# Tuning a Nanobody Against SufE

Our target is SufE, a bacterial Fe-S cluster assembly protein.

Target sequence: MEETISRYKEDFDLFPTANDKLEYIFDLGKKHTTLPEEEKNDETFVEGCASAAWLVGKCKDGRLVLRGEGTSEMAKGMLTLLLDIFNNRTPDEILTFDPEKLHEMGVIELLSPVRQQSLEAFLNKVYAYAKRCKEKEIPNES

Starting nanobody, numbered sequentially along the chain, as the target is: QVQLVESGGGLVQAEGSLRLSCLVSGDISGNNTLGWYRQAPGKQREFVARIKVDGSTEYADSVRGRFTISKDNSKKTLYLQMGSLQPEDTAVYYCRLVSVFSYWGQGTQVTVSS

The predicted pose of the binder on its target:
């Protein structure tokens, strides 16, 4: 997790303006994947997000496997970044993740208050999946 | 929608002790850090102590060994036990909660006289 966060921080530091950093986030979203329609339901829906988004989490070999879909360009880019950080991590790594790292990366300051609330909604969904994976409530990926 | 209210500040003599409290209210979910910062007159706000997401503590060098941060989850209260107080510890002390958002209290004045 720390290596991934450091890499993104270095990437953000290469861009001199807020607009350049935002375009970097949009470029990340070009590699964004989608979910099958059957996986877009009330259980996977990210409640509190400004645009429709879904997050699927499954526990595999003691690690949380995450997939998601966003509907806005900002959501697609941010989801790509967040999945790169959190996918295939242990529940303990996720549940001890320090939110100060997001502030230090500089990503929070690029977001409007509504987008910051959406980011919080995504993170809370990730934390909920990690808690279930730690308690073995989430089915293994098979 | 998160509110932080500090209390426990006041006037104390050098080498004295003081305990600050921060009542945390509102809807808090997910990972967060809680901490204390201070601002002396004419200076920038500086870090004092924090409780990290994993429950471990971190202190500024200037207060290590003299101050102790703790929390009581049942009372939703963060504490700062300050011992061996010196005039240089005179400042407004602020409680902070960090998630995606950064929340601050209004501050409580601590004055240490010689």
């Amino acid at each position: 997790m720390e290596e991934t966060i450091s890499r993104y921080k270095e990437d953000f530091d290469l861009f001199p303006t807020a607009n350049d950093k935002l375009e970097y986030i949009f470029d990340l979203g070009k590699k964004h994947t989608t979910l099958p329609e059957e996986e877009k339901n009330d259980e996977t829906f990210v409640e509190g997000c400004a645009s429709a988004a879904w997050l699927v989490g499954k526990c595999k070999d003691g690690r949380l496997v995450l997939r998601g879909e966003g509907t806005s360009e900002m959501a697609k880019g941010m989801l790509t970044l967040l999945l790169d950080i959190f996918n295939n991590r242990t529940p303990d790594e996720i549940l001890t993740f320090d939110p100060e790292k997001l502030h230090e990366m500089g990503v929070i300051e690029l977001l409007s208050p509504v987008r910051q609330q959406s980011l919080e909604a995504f993170l809370n969904k990730v934390y909920a999946y990690a808690k279930r994976c730690k308690e073995k409530e989430i089915p293994n990926e098979s | 929608q998160v509110q932080l209210v500090e209390s426990g500040g006041g006037l104390v003599q050098a080498e004295g002790s003081l305990r600050l409290s921060c009542l945390v209210s509102g809807d808090i979910s997910g990972n967060n850090t809680l901490g204390w910062y201070r601002q002396a007159p004419g200076k920038q706000r500086e870090f004092v102590a924090r409780i990290k997401v994993d429950g471990s503590t971190e202190y500024a060098d200037s207060v290590r060994g003299r101050f102790t941060i703790s929390k009581d989850n049942s009372k939703k209260t963060l504490y700062l036990q300050m011992g061996s107080l010196q005039p240089e510890d005179t400042a407004v002390y602020y409680c902070r909660l960090v998630s995606v958002f950064s929340y601050w209290g209004q501050g409580t004045q601590v004055t240490v006289s010689s």

Every structure and outcome here is computed rather than measured, so take each effect as plausible but untested.

## 1. V53P

We begin in CDR2 of the nanobody with V53P, and the swap is predicted to bind better than the starting design. The valine rests against the target's T96 alone. Proline keeps that contact and extends it to the target's F97 and D98, a short loop between helices. Over in CDR1, the binder's T33 picks up a hydrogen bond to the same D98.

Why might proline suit this spot? Its ring is compact and restricts the backbone, so it may hold CDR2 in a shape that fits the target's loop. We keep V53P, and this design becomes the incumbent, the one to beat.

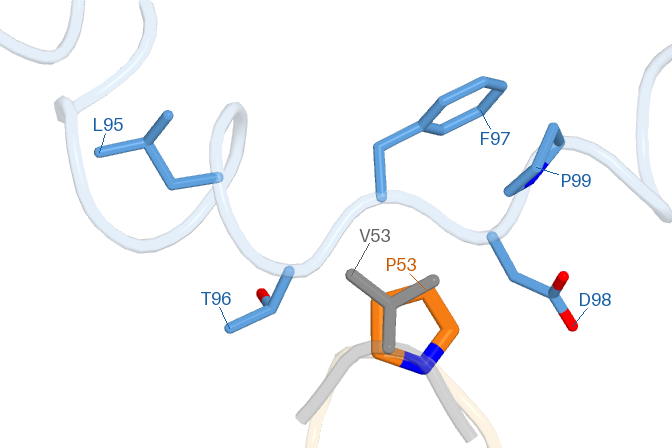
V53P beside target residues L95 through P99, with the old side chain in gray, the new one in orange and the target's residues in blue. Throughout, dashed lines are the polar contacts of just the one model drawn; the text follows the consensus of the predictions, so the two can differ.

## 2. G30V

Next comes G30V in CDR1, which ranks worse than the incumbent. The glycine only grazes the target's N124 and Y127. Valine settles against the target's Y127 and K131, and the binder's V100 gains a backbone hydrogen bond to target E120.

Notice that the added contact doesn't explain the result. Glycine can adopt backbone angles that a branched residue finds costly, and perhaps this loop needs that freedom. G30 stays.

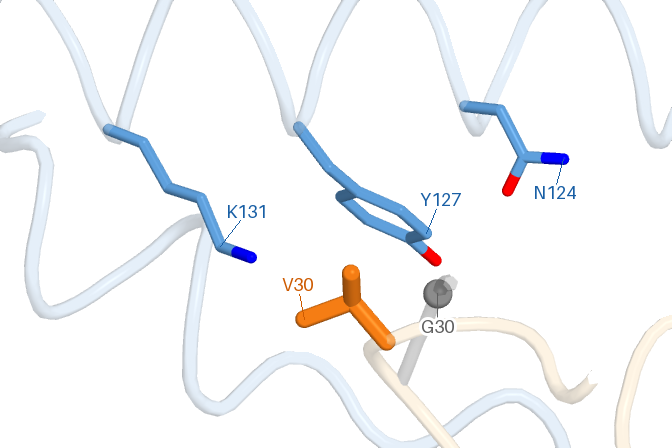
G30V with target residues N124, Y127 and K131.

## 3. G30M, T33I and S99N

This step combines G30M and T33I in CDR1 with S99N in CDR3, and it comes out far behind in the prediction. The model cannot place the nanobody with confidence, so we have no new contacts to read.

We can say what was at stake. Beyond the glycine we just met, the binder's T33 hydrogen-bonds to target D98, something an isoleucine side chain cannot do. The binder's S99 bonds to target H103 through its backbone and also bonds to target E120. Any of the swaps could be responsible, and none is kept.

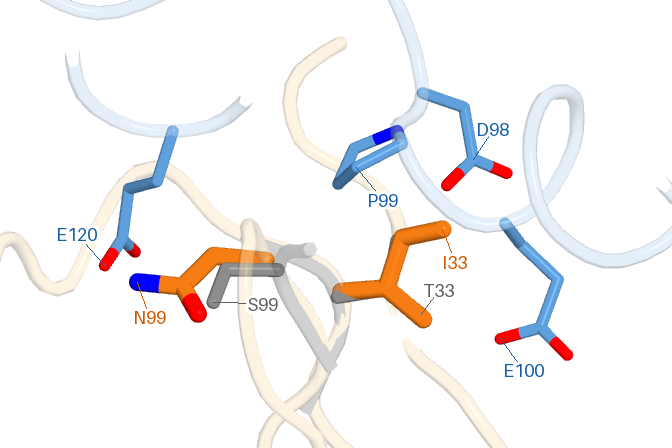
S99N and T33I, with the variant laid onto the earlier design's pose, near target residues D98, P99, E100 and E120.

## 4. K52L

Back in CDR2, K52L is predicted to be harmless, ranking about level with the incumbent. The lysine lies against the target's D98, whereas leucine hardly reaches it. Meanwhile, the binder's R50 forms a salt bridge with that aspartate.

One reading is that a neighboring positive charge makes up for the one removed. With nothing gained overall, we stay with K52.

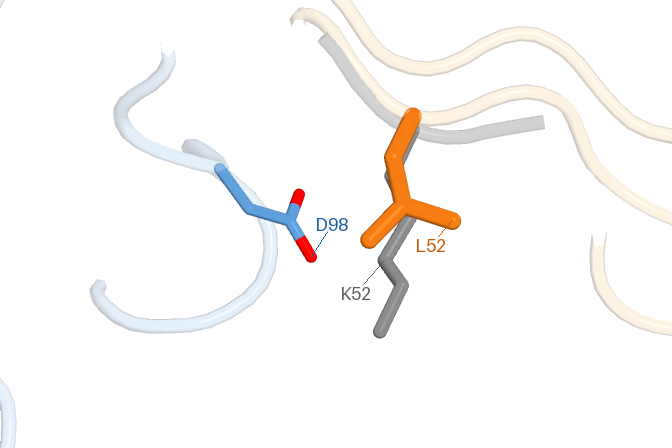
K52L and the target's D98.

## 5. V98Y

With V98Y in CDR3, the design is predicted to bind far worse. The binder's valine sits against E100 and H103 on a target helix, and with tyrosine there, no reliable pose emerges.

Because this is a single swap, we can assign the damage to it. The likely reason is size: a space that suits a small branched side chain may have no room for an aromatic ring. The valine remains.

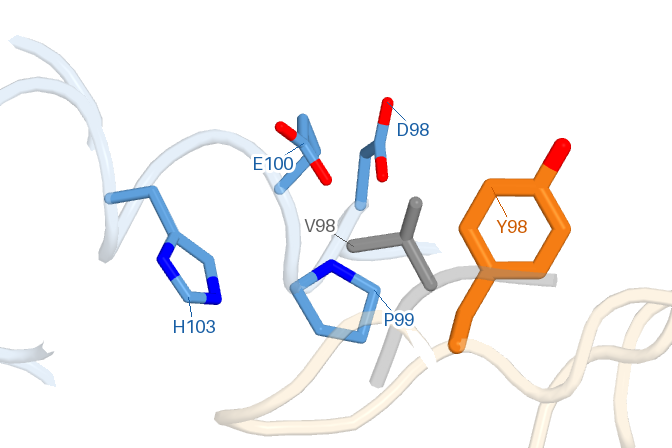
V98Y with target residues D98, P99, E100 and H103.

## 6. N31R

Now take N31R in CDR1, which ranks far worse. The asparagine hydrogen-bonds to the backbone of the target's I94 and F97 and leans on target Y127. Arginine still meets Y127, but otherwise turns to different target residues, making a salt bridge with E120, a hydrogen bond with N124 and a contact with L123.

That sounds attractive until we look at the cost. The bonds to the target's backbone disappear, the binder's S29 loses its bond to target N124, and the binder's P53 comes away from target T96 and F97. The short amide appears to anchor this side of the interface in a way a long, charged side chain cannot. We keep N31.

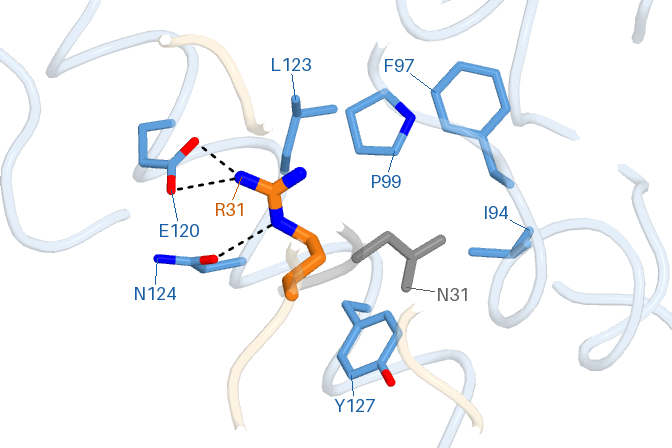
N31R among target residues I94, F97, P99, E120, L123, N124 and Y127.

## 7. N31R, S99T and V100I

Here N31R is joined by S99T and V100I in CDR3, and the prediction puts the trio far behind the incumbent. The model finds no placement it trusts.

In the incumbent, the binder's S99 and V100 both make backbone hydrogen bonds to target H103, and V100 nestles against target Q116, L119 and E120. The swaps at those positions are chemically mild, while N31R is already very costly alone. The arginine could account for the result, so we learn little about its companions. The incumbent is unchanged.

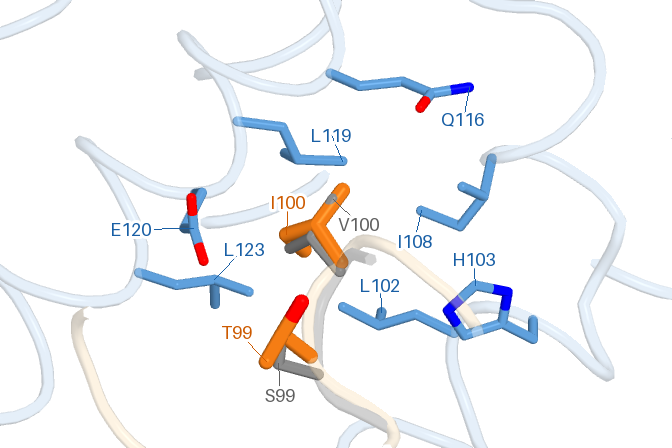
V100I and S99T with target residues L102, H103, I108, Q116, L119, E120 and L123.

## 8. G30D, P53R and R96N

This step touches every CDR, with G30D, P53R and R96N, and it is predicted to be very harmful. The nanobody shifts on the target. Its new D30 forms a salt bridge with target K131. Its R53 lies against target D98 and P99, giving up the proline's contacts with T96 and F97. Its N96 finds no lasting partner, where arginine had a salt bridge with target E100.

In the shifted pose, the binder's S29, V100 and F101 gain contacts with the target's Y127, L123 and L119, respectively. But the binder's N31 loses its bonds to the target backbone, and S29 loses its bond to target N124. As in step 6, fresh contacts seem a poor trade for those anchors, although we cannot single out one swap. All three are dropped.

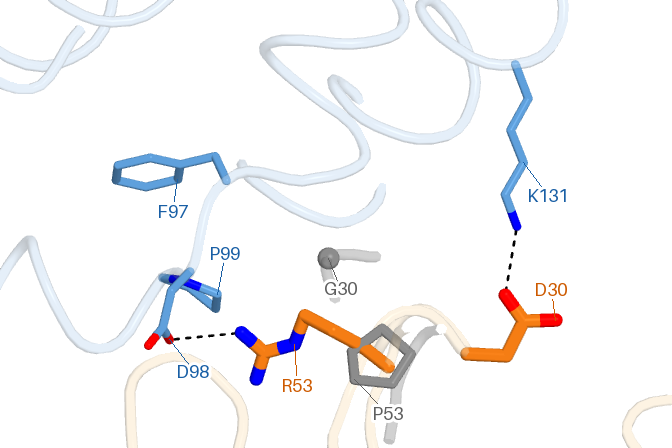
P53R and G30D, with the old binder laid onto the new pose, near target residues F97, D98, P99 and K131.

## 9. T33E, P53R and F101W

Combining T33E in CDR1, P53R in CDR2 and F101W in CDR3 gives a design that ranks far worse. Its position on the target is too uncertain to interpret.

Chemistry offers several suspects. Glutamate brings a negative charge to where threonine bonded with the target's acidic D98. Arginine removes the proline that fitted the target's loop. Tryptophan asks for more room where phenylalanine lies against target Q116, Q117 and E120. This step cannot tell them apart, and we carry none forward.

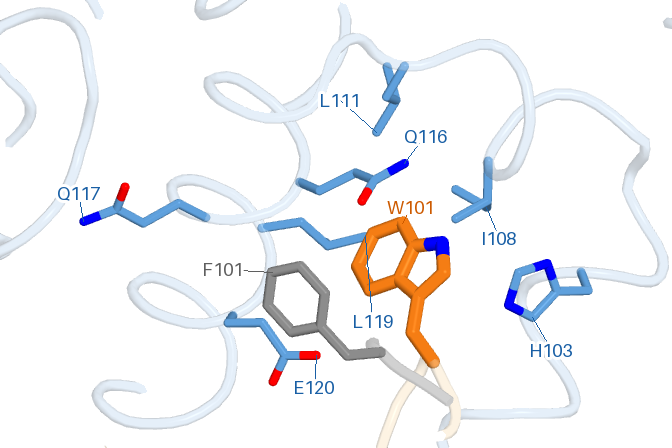
F101W with target residues H103, I108, L111, Q116, Q117, L119 and E120.

## 10. S102V

Further along CDR3, S102V comes out ahead in the prediction. The serine has no steady contact with the target, and the valine just brushes target H103.

So light a touch hardly explains the gain. Valine favors an extended backbone, so it may steady the stretch of CDR3 that meets the target, but that is an inference. S102V joins V53P in the new incumbent.

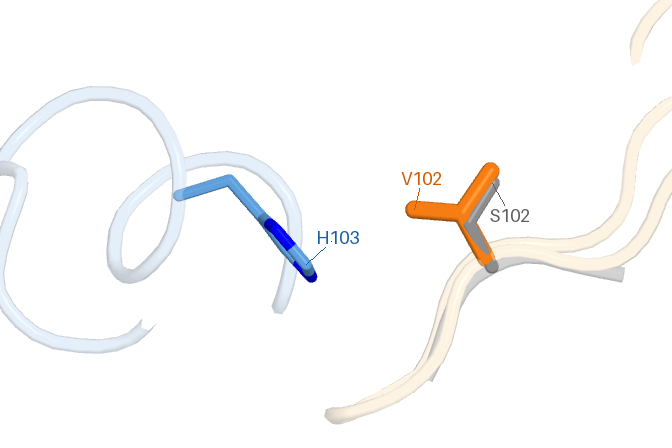
S102V and the target's H103.

## 11. T33I

On its own, T33I in CDR1 is predicted to bind worse. The threonine's hydrogen bond to target D98 gives way to isoleucine contacts with target P99 and E100, and the binder's V98 loses touch with that E100.

Both side chains branch near the backbone, but only threonine has a hydroxyl. Beside the target's acidic residues, a hydrogen-bond donor appears to be worth more than extra hydrocarbon. This swap may therefore have contributed to the larger drop in step 3. T33 stays.

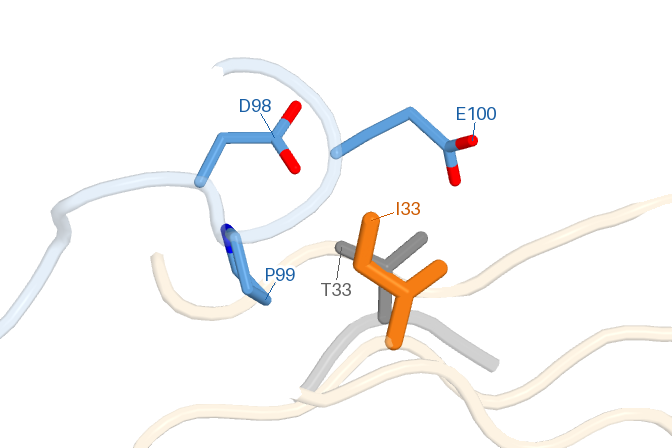
T33I with target residues D98, P99 and E100.

## 12. P53V

P53V restores the original CDR2 residue, and it ranks worse than the incumbent. Where proline spans the target's T96, F97 and D98, valine again reaches only T96.

This is step 1 in reverse, now with S102V present, and the two comparisons agree. That supports the idea that proline fits this stretch of the target more closely. We hold on to P53.

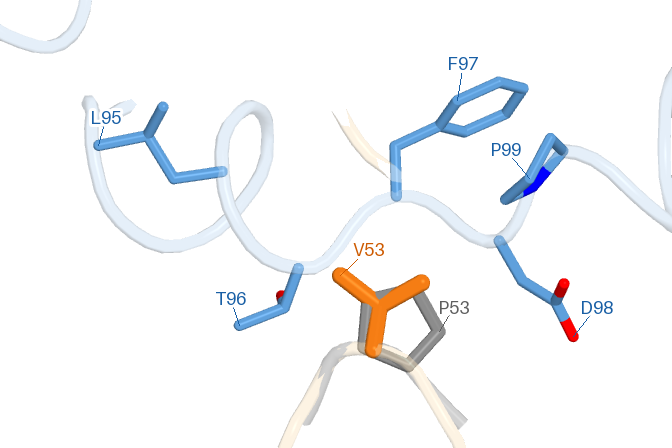
P53V beside target residues L95 through P99.

## 13. G30N

A polar swap in CDR1, G30N, falls behind in the prediction. In place of glycine's faint touch on target N124 and Y127, asparagine lies against Y127 and hydrogen-bonds to target K131. The binder's N31 also gains a bond to the backbone of target L95.

Once again, the contacts don't account for the loss. Valine and asparagine each rank worse here alone, and methionine and aspartate appear only in combinations that rank far worse. The simplest inference is that this loop prefers having no side chain at position 30, so the glycine remains.

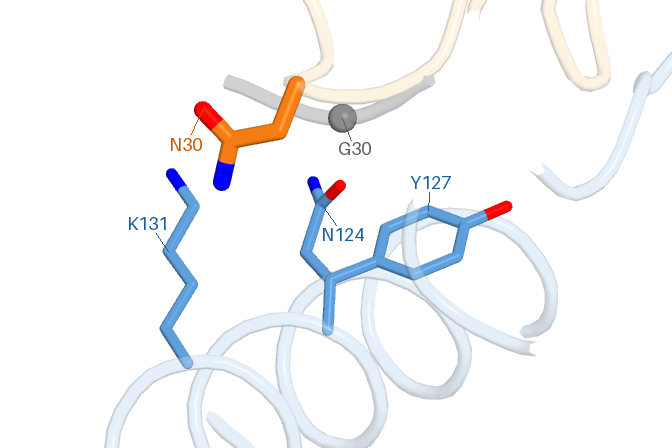
G30N with target residues N124, Y127 and K131.

## 14. F101L

In CDR3, F101L makes essentially no difference to the prediction. Phenylalanine covers the target's Q116, Q117 and E120. Leucine keeps the Q116 contact and makes a backbone hydrogen bond to E120. Elsewhere, the binder's S29 and V100 gain backbone bonds to target K131 and E120, respectively, and its P53 reaches target P99.

The smaller footprint may be offset by those gains. An aromatic ring seems optional here, but leucine offers no advantage, so the incumbent keeps F101.

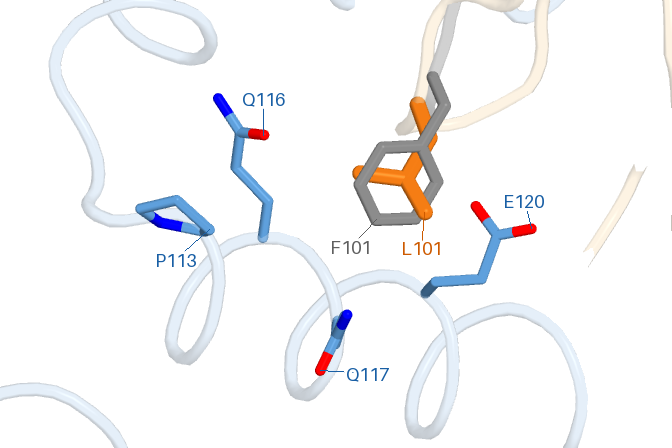
F101L with target residues P113, Q116, Q117 and E120.

## 15. N32Y, L34M and S99T

This step makes N32Y and L34M in CDR1 along with S99T in CDR3, and together they are predicted to be helpful. The binder's position 32 only skims target P99, whether asparagine or tyrosine, and position 34 has no steady target contact before or after.

The binder's T99 keeps the backbone bond to target H103 and adds a hydrogen bond to target E120, which serine made in an earlier incumbent but lacks in this one. The binder's S29 and V100 also gain backbone bonds to target K131 and E120, respectively.

It is tempting to credit the threonine, but no variant isolates it, and the CDR1 swaps could act by shaping their loop. We carry all three forward.

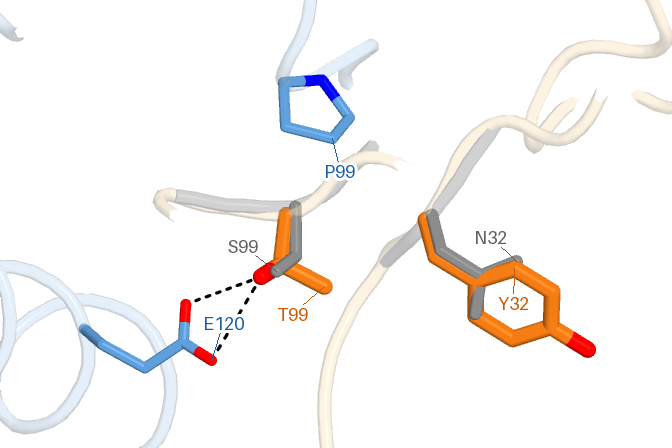
S99T and N32Y with target residues P99 and E120.

## What SufE asks of a binder

The best design overall carries N32Y, L34M, V53P, S99T and S102V. It is predicted to bind far better than the starting nanobody, and the model is confident in its interface.

Final sequence: QVQLVESGGGLVQAEGSLRLSCLVSGDISGNYTMGWYRQAPGKQREFVARIKPDGSTEYADSVRGRFTISKDNSKKTLYLQMGSLQPEDTAVYYCRLVTVFVYWGQGTQVTVSS

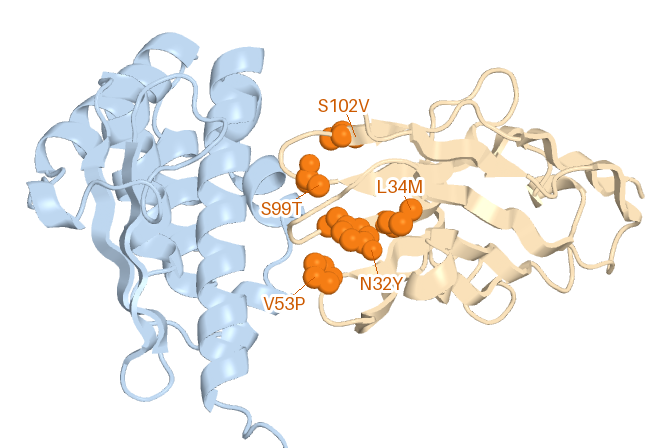
The whole final complex, with the target in pale blue, the binder in pale orange and the side chains that differ from the start as orange spheres.

In CDR1, the predictions favor small polar side chains with well-placed hydrogen bonds. The binder's N31 holds the backbone of target I94 and F97, its T33 bonds to target D98, and its S29 bonds to target N124 and K131. Position 30 does best as glycine. In CDR2, they favor a compact proline at 53 against target T96 and D98, with the binder's D54 also resting on T96.

In CDR3, the favored design pairs R96 with target E100 and keeps a small valine at 98. Its T99 and V100 bond to target H103 and E120, with V100 tucked against target I108, Q116, L119 and E120. Position 101 accepts phenylalanine or leucine, and valine is preferred to serine at 102.

The predictions argue against a long, charged side chain at binder position 31, a bulky ring at 98, losing the hydroxyl at 33, and replacing the glycine at 30. Above all, they favor preserving the existing hydrogen bonds, especially those to the target's backbone, over reaching for new contacts.